The target is an SDR family NAD(P)-dependent oxidoreductase from Deinococcus oregonensis. Its site is made largely of loops, including a glycine-rich one, and the binder is a 63-residue helical minibinder.

Target sequence: MNQGVYVVVGAGPGIGLSTAERFAQEGFPVALLARSADKLKGDQARLQAQGRLVEIFPVDAGDPAGLRAALQAVEAQLGSIQVLHYNAVGVHFGSAQALTPENLEADLKVGVVGAQVAVQAVLPGLRTRGGTLLFTGGGAAFGPSVQAATLSVQKAALRNLVLSLAASLEGSPVRVGTVTVSTAVQPGSVAREIAELFWQLHKGAQTGAELLFPAPQSRVETP

Starting binder: YYYSEGDIEYIFDLAVKEIKKYADTKTEEELLEIVKKHRKKRGLNMTDNEAKEVLALIMKKLR

The predicted pose of the binder on its target:
Amino acid sequence: MNQGVYVVVGAGPGIGLSTAERFAQEGFPVALLARSADKLKGDQARLQAQGRLVEIFPVDAGDPAGLRAALQAVEAQLGSIQVLHYNAVGVHFGSAQALTPENLEADLKVGVVGAQVAVQAVLPGLRTRGGTLLFTGGGAAFGPSVQAATLSVQKAALRNLVLSLAASLEGSPVRVGTVTVSTAVQPGSVAREIAELFWQLHKGAQTGAELLFPAPQSRVETP
Amino acid sequence: YYYSEGDIEYIFDLAVKEIKKYADTKTEEELLEIVKKHRKKRGLNMTDNEAKEVLALIMKKLR
């Protein structure tokens, strides 16, 4: 029988598209949610040429009503959502002292509030059918991002939200997983390694909700 | 498009390489425009103040 739908909120080059492609390779219909369809048309065409079912849903992840409507449209067009992957983050560059409250608010709407909106939209169905909530974390959760203080605030808040969801959904048919990415992500190789970790989280091959990338070094002495 | 934190870090590494080519021959204003253009072509528009902060980080990395 057909797989349920994989949806990524925050499609883009790197982690978002690489993970979407990884799930498409496993036979999942793929919904790509992003602000603009135009930049994704080439990516859609490439995946469709491989025989994949891929559809684009334009939406601003910081618009709760729009995001709910987009997720409803995914189910109407492609079927029941089985995997929600939240990858969107707001970006304004600058140090903490330069970050305006207005930009921080806008970014939090994208990188934190939008995640909870998406979860609430899909969770009733996932609780009935089973499925997976996946989140792209970042090392900025643990310390400041020098380029964009707003990334640190968003990733710290998102990490706690994810861990809280995992705790509250323990024992349910819903898996919760995140990959906390603490490195620059080159499209292709590094992004595909991270996509594989998201696939493994979906399969339930891991204990716990959080994987670190790169993986922590062993405490064994090295040569 | 949406970029992850890791994608943003990779884009920064590319910008460092780009600026390195011109750091000894171009003015700060010219370097600032290179940073802004590098990010704009990737959909990462910046104000002048944001670009100044990013350029300062790039120059610190090149030291």
């Amino acid at each position: 029988m057909n797989q349920g739908v994989y949806v990524v909120v925050g499609a883009g080059p790197g982690i978002g598209l690489s993970t979407a492609e990884r799930f498409a390779q496993e036979g999942f219909p793929v919904a790509l949610l992003a602000r603009s369809a135009d930049k994704l048309k080439g990516d859609q065409a490439r995946l469709q040429a491989q025989g994949r079912l891929v559809e684009i849903f334009p939406v601003d992840a910081g618009d709760p009503a729009g995001l709910r409507a987009a997720l409803q449209a995914v189910e109407a067009q492609l079927g029941s959502i089985q995997v929600l992957h939240y990858n969107a983050v707001g970006v304004h560059f600058g140090s903490a002292q330069a970050l305006t409250p207005e930009n921080l608010e806008a970014d939090l709407k994208v990188g934190v509030v939008g995640a909870q909106v998406a979860v609430q939209a899909v969770l009733p169905g996932l609780r009935t059918r089973g499925g997976t909530l996946l989140f792209t974390g970042g090392g900025a959760a643990f310390g400041p991002s020098v380029q964009a203080a707003t990334l640190s605030v968003q990733k710290a808040a998102l990490r706690n939200l994810v861990l809280s969801l995992a705790a509250s959904l323990e024992g349910s048919p819903v898996r919760v997983g995140t990959v906390t990415v603490s490195t620059a992500v080159q499209p292709g190789s590094v992004a595909r390694e991270i996509a594989e970790l998201f696939w493994q989280l979906h399969k339930g091959a891991q204990t716990g909700a959080e994987l670190l990338f790169p993986a922590p070094q062993s405490r064994v002495e090295t040569p | 498009y949406y970029y992850s934190e890791g994608d943003i870090e990779y884009i920064f590494d590319l910008a460092v390489k780009e600026i390195k080519k011109y750091a000894d021959t171009k003015t700060e204003e010219e370097l600032l425009e290179i940073v802004k253009k590098h990010r704009k072509k990737r959909g990462l528009n910046m104000t002048d103040n944001e670009a100044k902060e990013v350029l300062a980080l790039i120059m610190k990395k090149l030291r």

Each candidate changes binder residues in the parent, the best design so far. All structures, and all gains, losses and ties in binding, are computed rather than measured.

Q: How does the Glu50Phe candidate fare against the target compared with the parent?

A: It is predicted to fare far worse. Glu50, in the binder's third helix, rests against target Phe93. With phenylalanine there, the binder cannot be placed reliably, so no new contacts explain the loss.

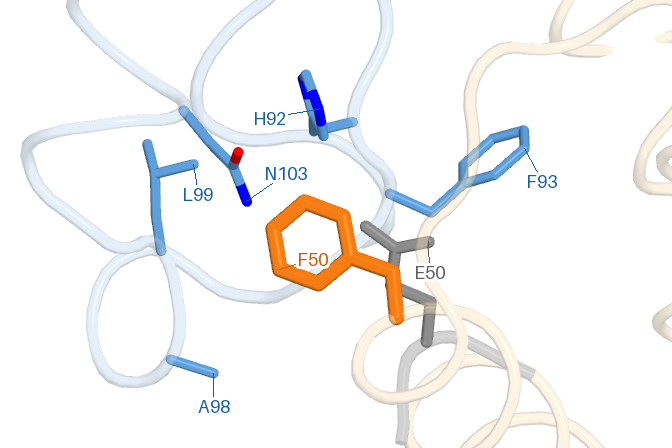
Glu50Phe near target His92, Phe93 and Ala98, with the old side chain gray, the new one orange and target residues blue. Dashes in these pictures mark polar contacts in a single prediction; the text goes by what most predictions agree on, which may be fewer bonds.

Q: Is Phe12Tyr a good or bad idea for binding?

A: Neither, really: predicted binding holds steady. Either ring at this first-helix position lies against target Gln147, and the added hydroxyl finds no new partner.

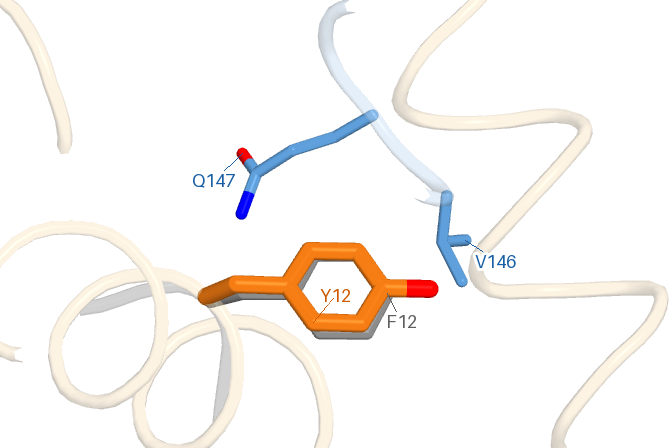
Phe12Tyr beside target Val146 and Gln147.

Q: Suppose Gly6Leu were present. Would the design become a poorer binder?

A: Yes, a poorer one, as modelled. Gly6, in the first helix, forms a backbone-to-backbone hydrogen bond with target Val185. The candidate has no dependable bound structure, but such a close approach may leave no room for leucine.

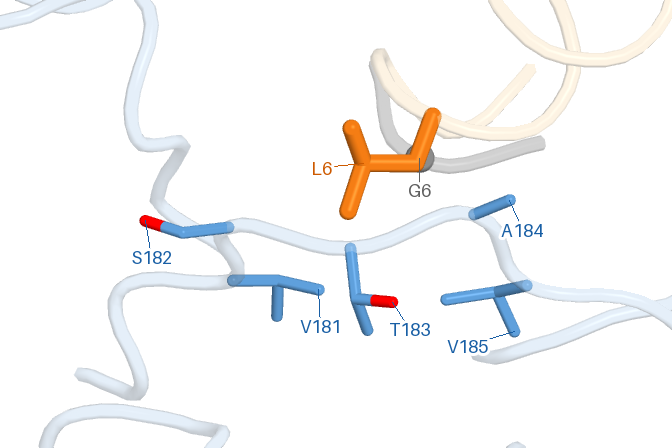
Gly6Leu near target Thr183, Ala184 and Val185.

Q: Briefly, what does Glu53Asn do to binding?

A: It has essentially no predicted effect. Glu53, in the third helix, touches target Gly94 and hydrogen-bonds to target Ser95. The shorter asparagine only grazes them, suggesting that these bonds add little net benefit.

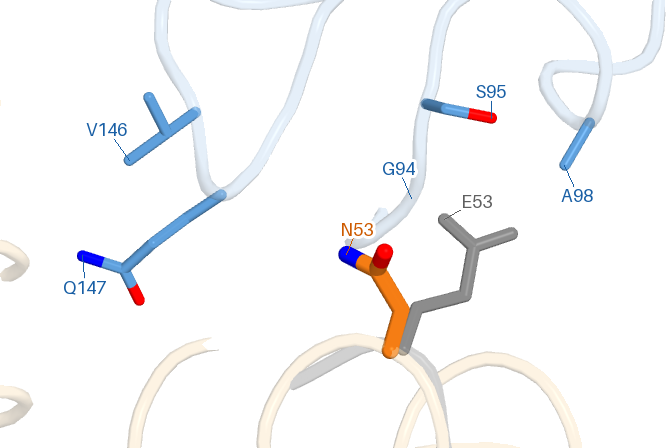
Glu53Asn near target Gly94, Ser95 and Ala98.

Q: What would you expect Asp7Glu to do to binding strength, if anything?

A: Strengthen it, the prediction says. Asp7, in the first helix, hardly reaches the target. One methylene longer, glutamate settles against target Gly14 and Val185 and hydrogen-bonds to the backbone of target Ile15. Backbone amides in glycine-rich loops often welcome a negative charge, which may explain the gain. Binder Ile8 also gains contact with target Leu151, and binder Glu50 a hydrogen bond to the target's Phe93 backbone. This candidate becomes the parent.

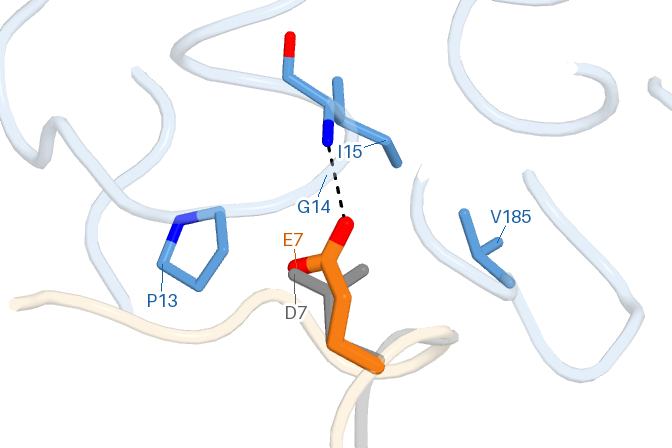
Asp7Glu near target Gly14, Ile15 and Val185.

Q: Which label fits Glu7Asp, Glu9Gly and Glu53Ala together: beneficial, detrimental or neutral?

A: Detrimental to predicted binding. Aspartate gives up the bond to target Ile15. Glycine, in the first helix, loses Glu9's hydrogen bond to target Gln147 and most of its contact with target Ala184, while alanine lets go of target Gly94 and Ser95. Undoing the earlier gain probably contributes, but the effects are not separated.

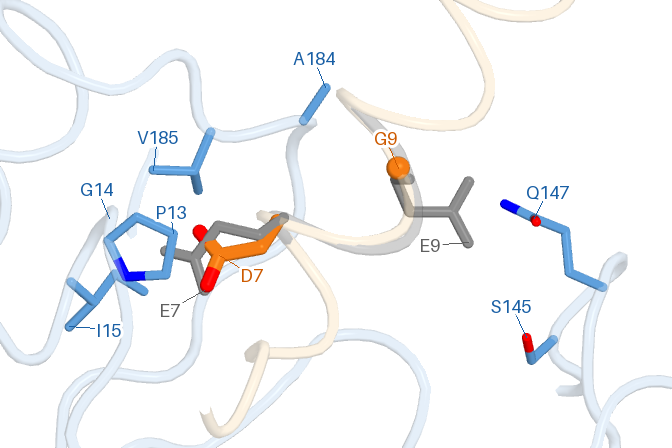
Glu7Asp and Glu9Gly near target Ile15, Gln147 and Ala184.

Q: How does Arg39Tyr compare with the parent?

A: It is predicted to fare better. Arg39, in the second helix, lies against target Phe93 and hydrogen-bonds to target Gln147. Tyrosine keeps only the former contact, and binder Ile8 and Leu44 lose touch with target Leu151 and Phe93, respectively. The contacts alone do not explain the gain, though an aromatic partner may suit that phenylalanine better than a charged one. The change is carried forward.

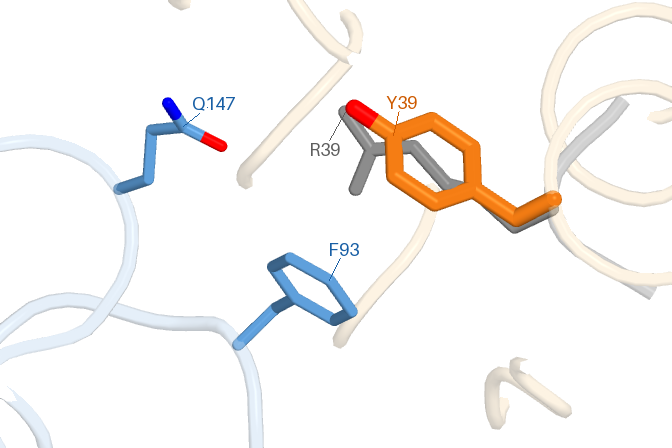
Arg39Tyr beside target Phe93 and Gln147.

Q: Glu9Tyr, Tyr10Arg and Glu50Trp together: good idea or bad?

A: Bad idea; predicted binding drops sharply. In the parent, Glu9 meets target Ala184, Tyr10 covers target Val185 through Pro187, and Glu50 bonds to the target's Phe93 backbone. The candidate has no trustworthy placement. A ring at position 50 recalls Glu50Phe, but any of the changes could be responsible.

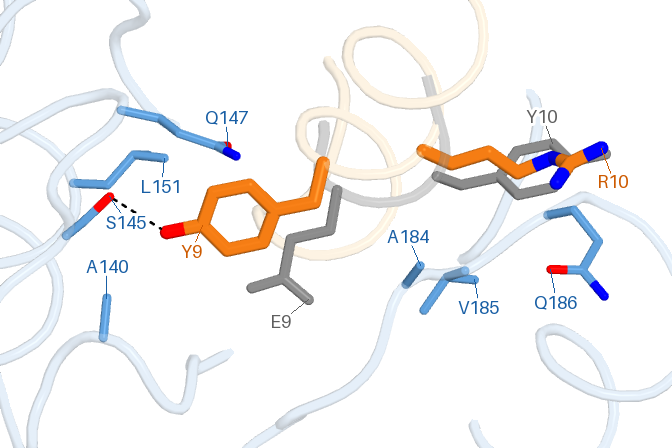
Glu9Tyr and Tyr10Arg near target Gln147, Ala184 and Gln186.

Q: Suppose Tyr1Met, Glu9Asn and Leu57Val were present. Would binding be poorer?

A: No, it is predicted to be better. At the binder's N-terminus, methionine keeps contact with target Pro13, Arg35 and Lys39 but loses target Gly12, Leu40 and Asp43. Asn9 still touches target Ala184 and adds a hydrogen bond to target Gln147. Val57, in the third helix, retains target Val146 but leaves Gln147.

Elsewhere, binder Glu5 reaches target Lys155, binder Ile8 regains target Leu151, and binder Tyr10 hydrogen-bonds to target Gln186. The first helix may sit better, though no single change can take the credit. All three pass into the new parent.

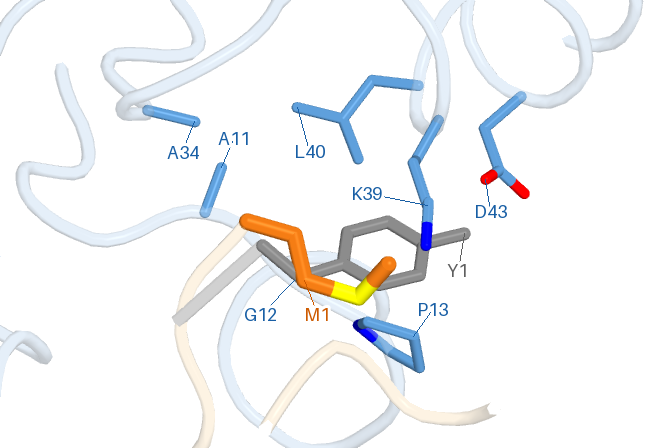
Tyr1Met near target Pro13, Lys39 and Asp43.

Q: In short, how does Phe12Trp affect binding?

A: It makes no appreciable computed difference. The larger ring keeps target Gln147 and also reaches target Val146, apparently without benefit. The parent keeps phenylalanine.

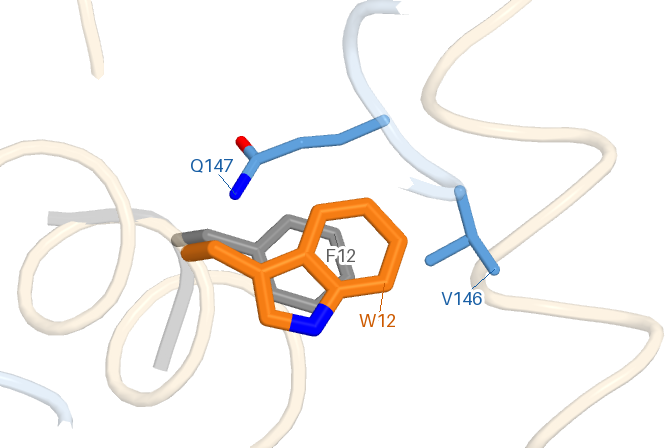
Phe12Trp beside target Val146 and Gln147.

Q: What, if anything, should Val54Tyr do to binding strength?

A: It is expected to weaken it greatly. Val54, in the third helix, sits against target Phe93. Tyrosine keeps that contact and adds target Gln147, but binder Ile8 loses target Phe93 and binder Glu53 loses its packing against target Gly94. The bulky ring probably disturbs a close fit.

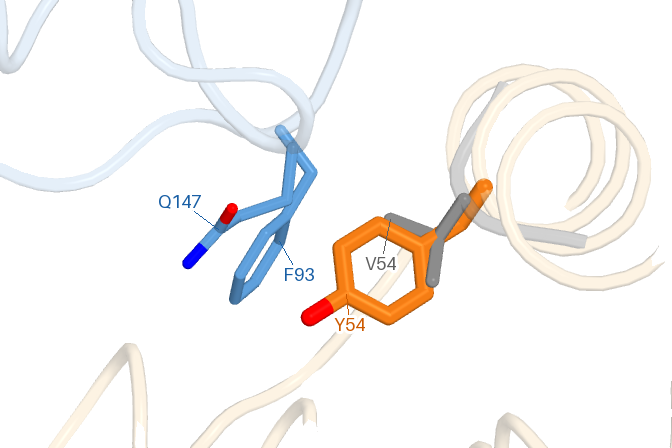
Val54Tyr beside target Phe93 and Gln147.

Q: Is Met46Trp beneficial, detrimental or neutral?

A: Strongly detrimental, as modelled. Met46, in the loop before the third helix, touches target Phe93. Tryptophan also reaches target Val91, but binder Ile8 and Glu50 both lose their hold on target Phe93. A rigid ring may displace neighbours that flexible methionine accommodates.

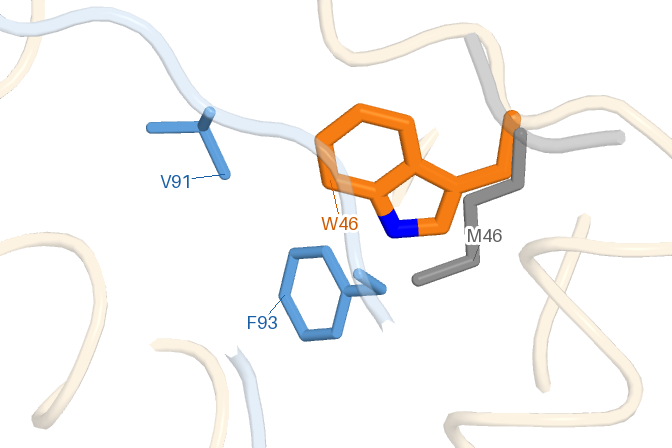
Met46Trp beside target Val91 and Phe93.

Q: How does a candidate with Tyr3His, Glu7Gln and Tyr10Met fare beside the parent?

A: Far worse, by prediction. Histidine, in the N-terminal loop, loses Tyr3's packing against target Pro13. Neutral glutamine bonds to the target backbone at Pro13 instead of Ile15. Methionine keeps target Val185 and Gln186 but loses target Ala184, Pro187 and the hydrogen bond to Gln186. Lost charge and lost ring contacts could both matter.

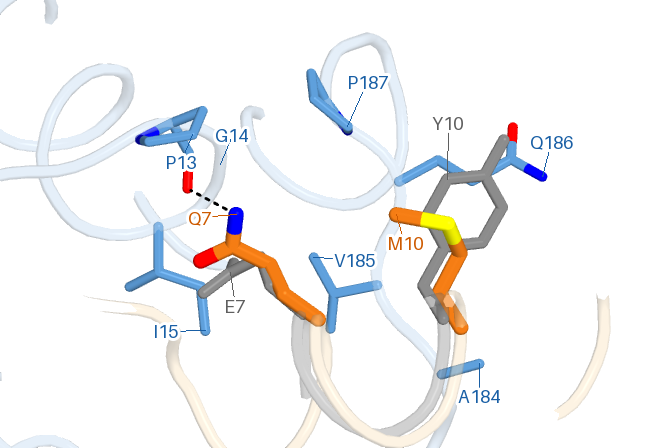
Tyr10Met and Glu7Gln near target Pro13, Ile15, Val185 and Gln186.

Q: Would Tyr2Glu be a good or bad idea for binding?

A: Neither; computed affinity stays about level. Tyr2, in the N-terminal loop, nestles among target Gly10, Ala34, Arg35 and Ala88 and bonds to the target backbone at Ala11 and Ala61. Glutamate trades those bonds for a hydrogen bond and a salt bridge with target Arg35, which plausibly compensate. Tyrosine stays.

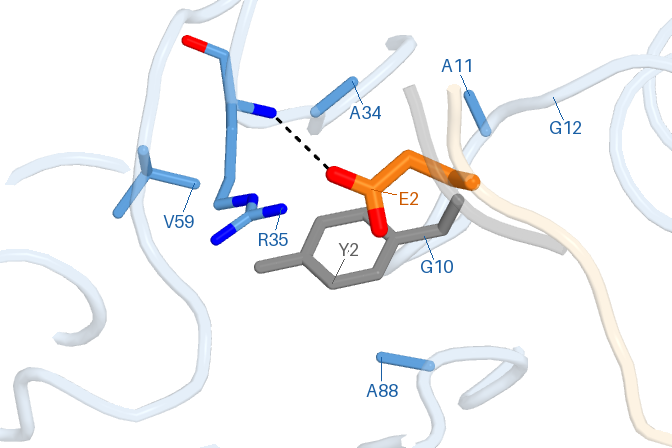
Tyr2Glu near target Gly10, Ala34 and Arg35.

Q: Suppose Lys41Gln were present. Would the design bind more poorly?

A: No, it is predicted to bind about as well as before. Neither side chain at this second-helix position makes lasting contact with the target.

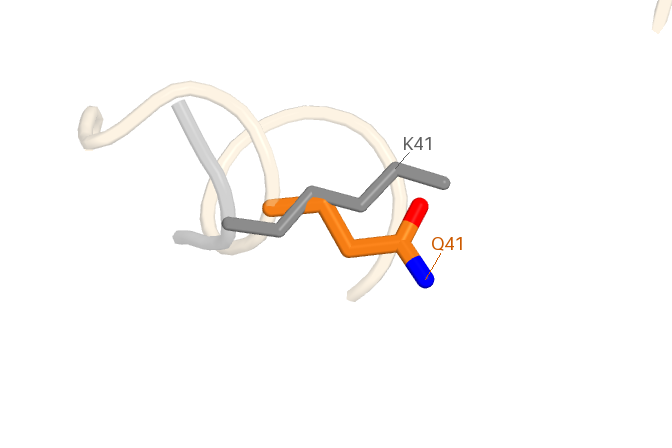
Lys41Gln, with no target residue close enough to draw.

Q: Briefly, what does Glu50Arg mean for binding?

A: It severely impairs predicted binding. Arginine keeps the packing and backbone bond at target Phe93 and adds a bond to the target's Ala98 backbone, but no longer rests on target His92. Binder Leu44 regains target Phe93, while binder Glu53 loses target Ala98 and binder Tyr10 loses its bond to target Gln186. As with Glu50Phe, added bulk or loss of the negative charge may be the cause.

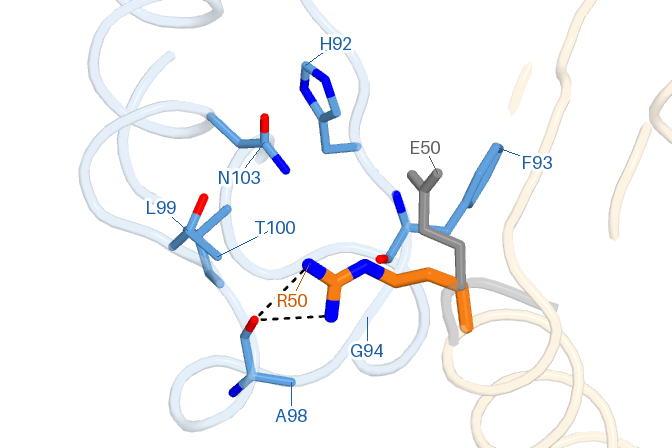
Glu50Arg near target His92, Phe93 and Ala98.

The best design carries Tyr1Met, Asp7Glu, Glu9Asn, Arg39Tyr and Leu57Val. It is predicted to bind far better than the starting design, with a confidently modelled interface.

Final binder: MYYSEGEINYIFDLAVKEIKKYADTKTEEELLEIVKKHYKKRGLNMTDNEAKEVLAVIMKKLR

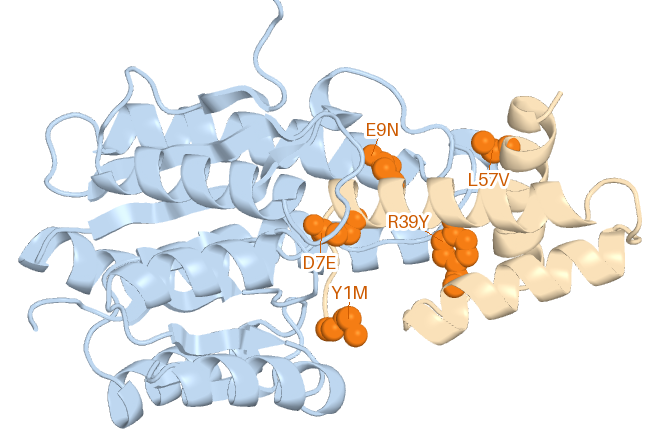
The final complex, with the target pale blue, the binder pale orange and side chains that differ from the start as orange spheres.

In the binder's first helix, the predictions favor glycine at 6, close to target Val185, and glutamate at 7, long enough to reach the target's Ile15 backbone. Binder Asn9 and Tyr10 supply hydrogen bonds and packing, though neither is tested alone; the same caution applies to binder Met1 and Val57.

Around target Phe93, the predictions favor a snug cluster of binder side chains: aromatic Tyr39, flexible Met46, acidic Glu50 and small, nonpolar Val54. Binder positions 2, 12, 41 and 53 tolerate the single changes tried, without gain. The predictions argue against leucine at 6, large rings at 46, 50 or 54, and arginine at 50, even where the larger side chain makes a new contact of its own.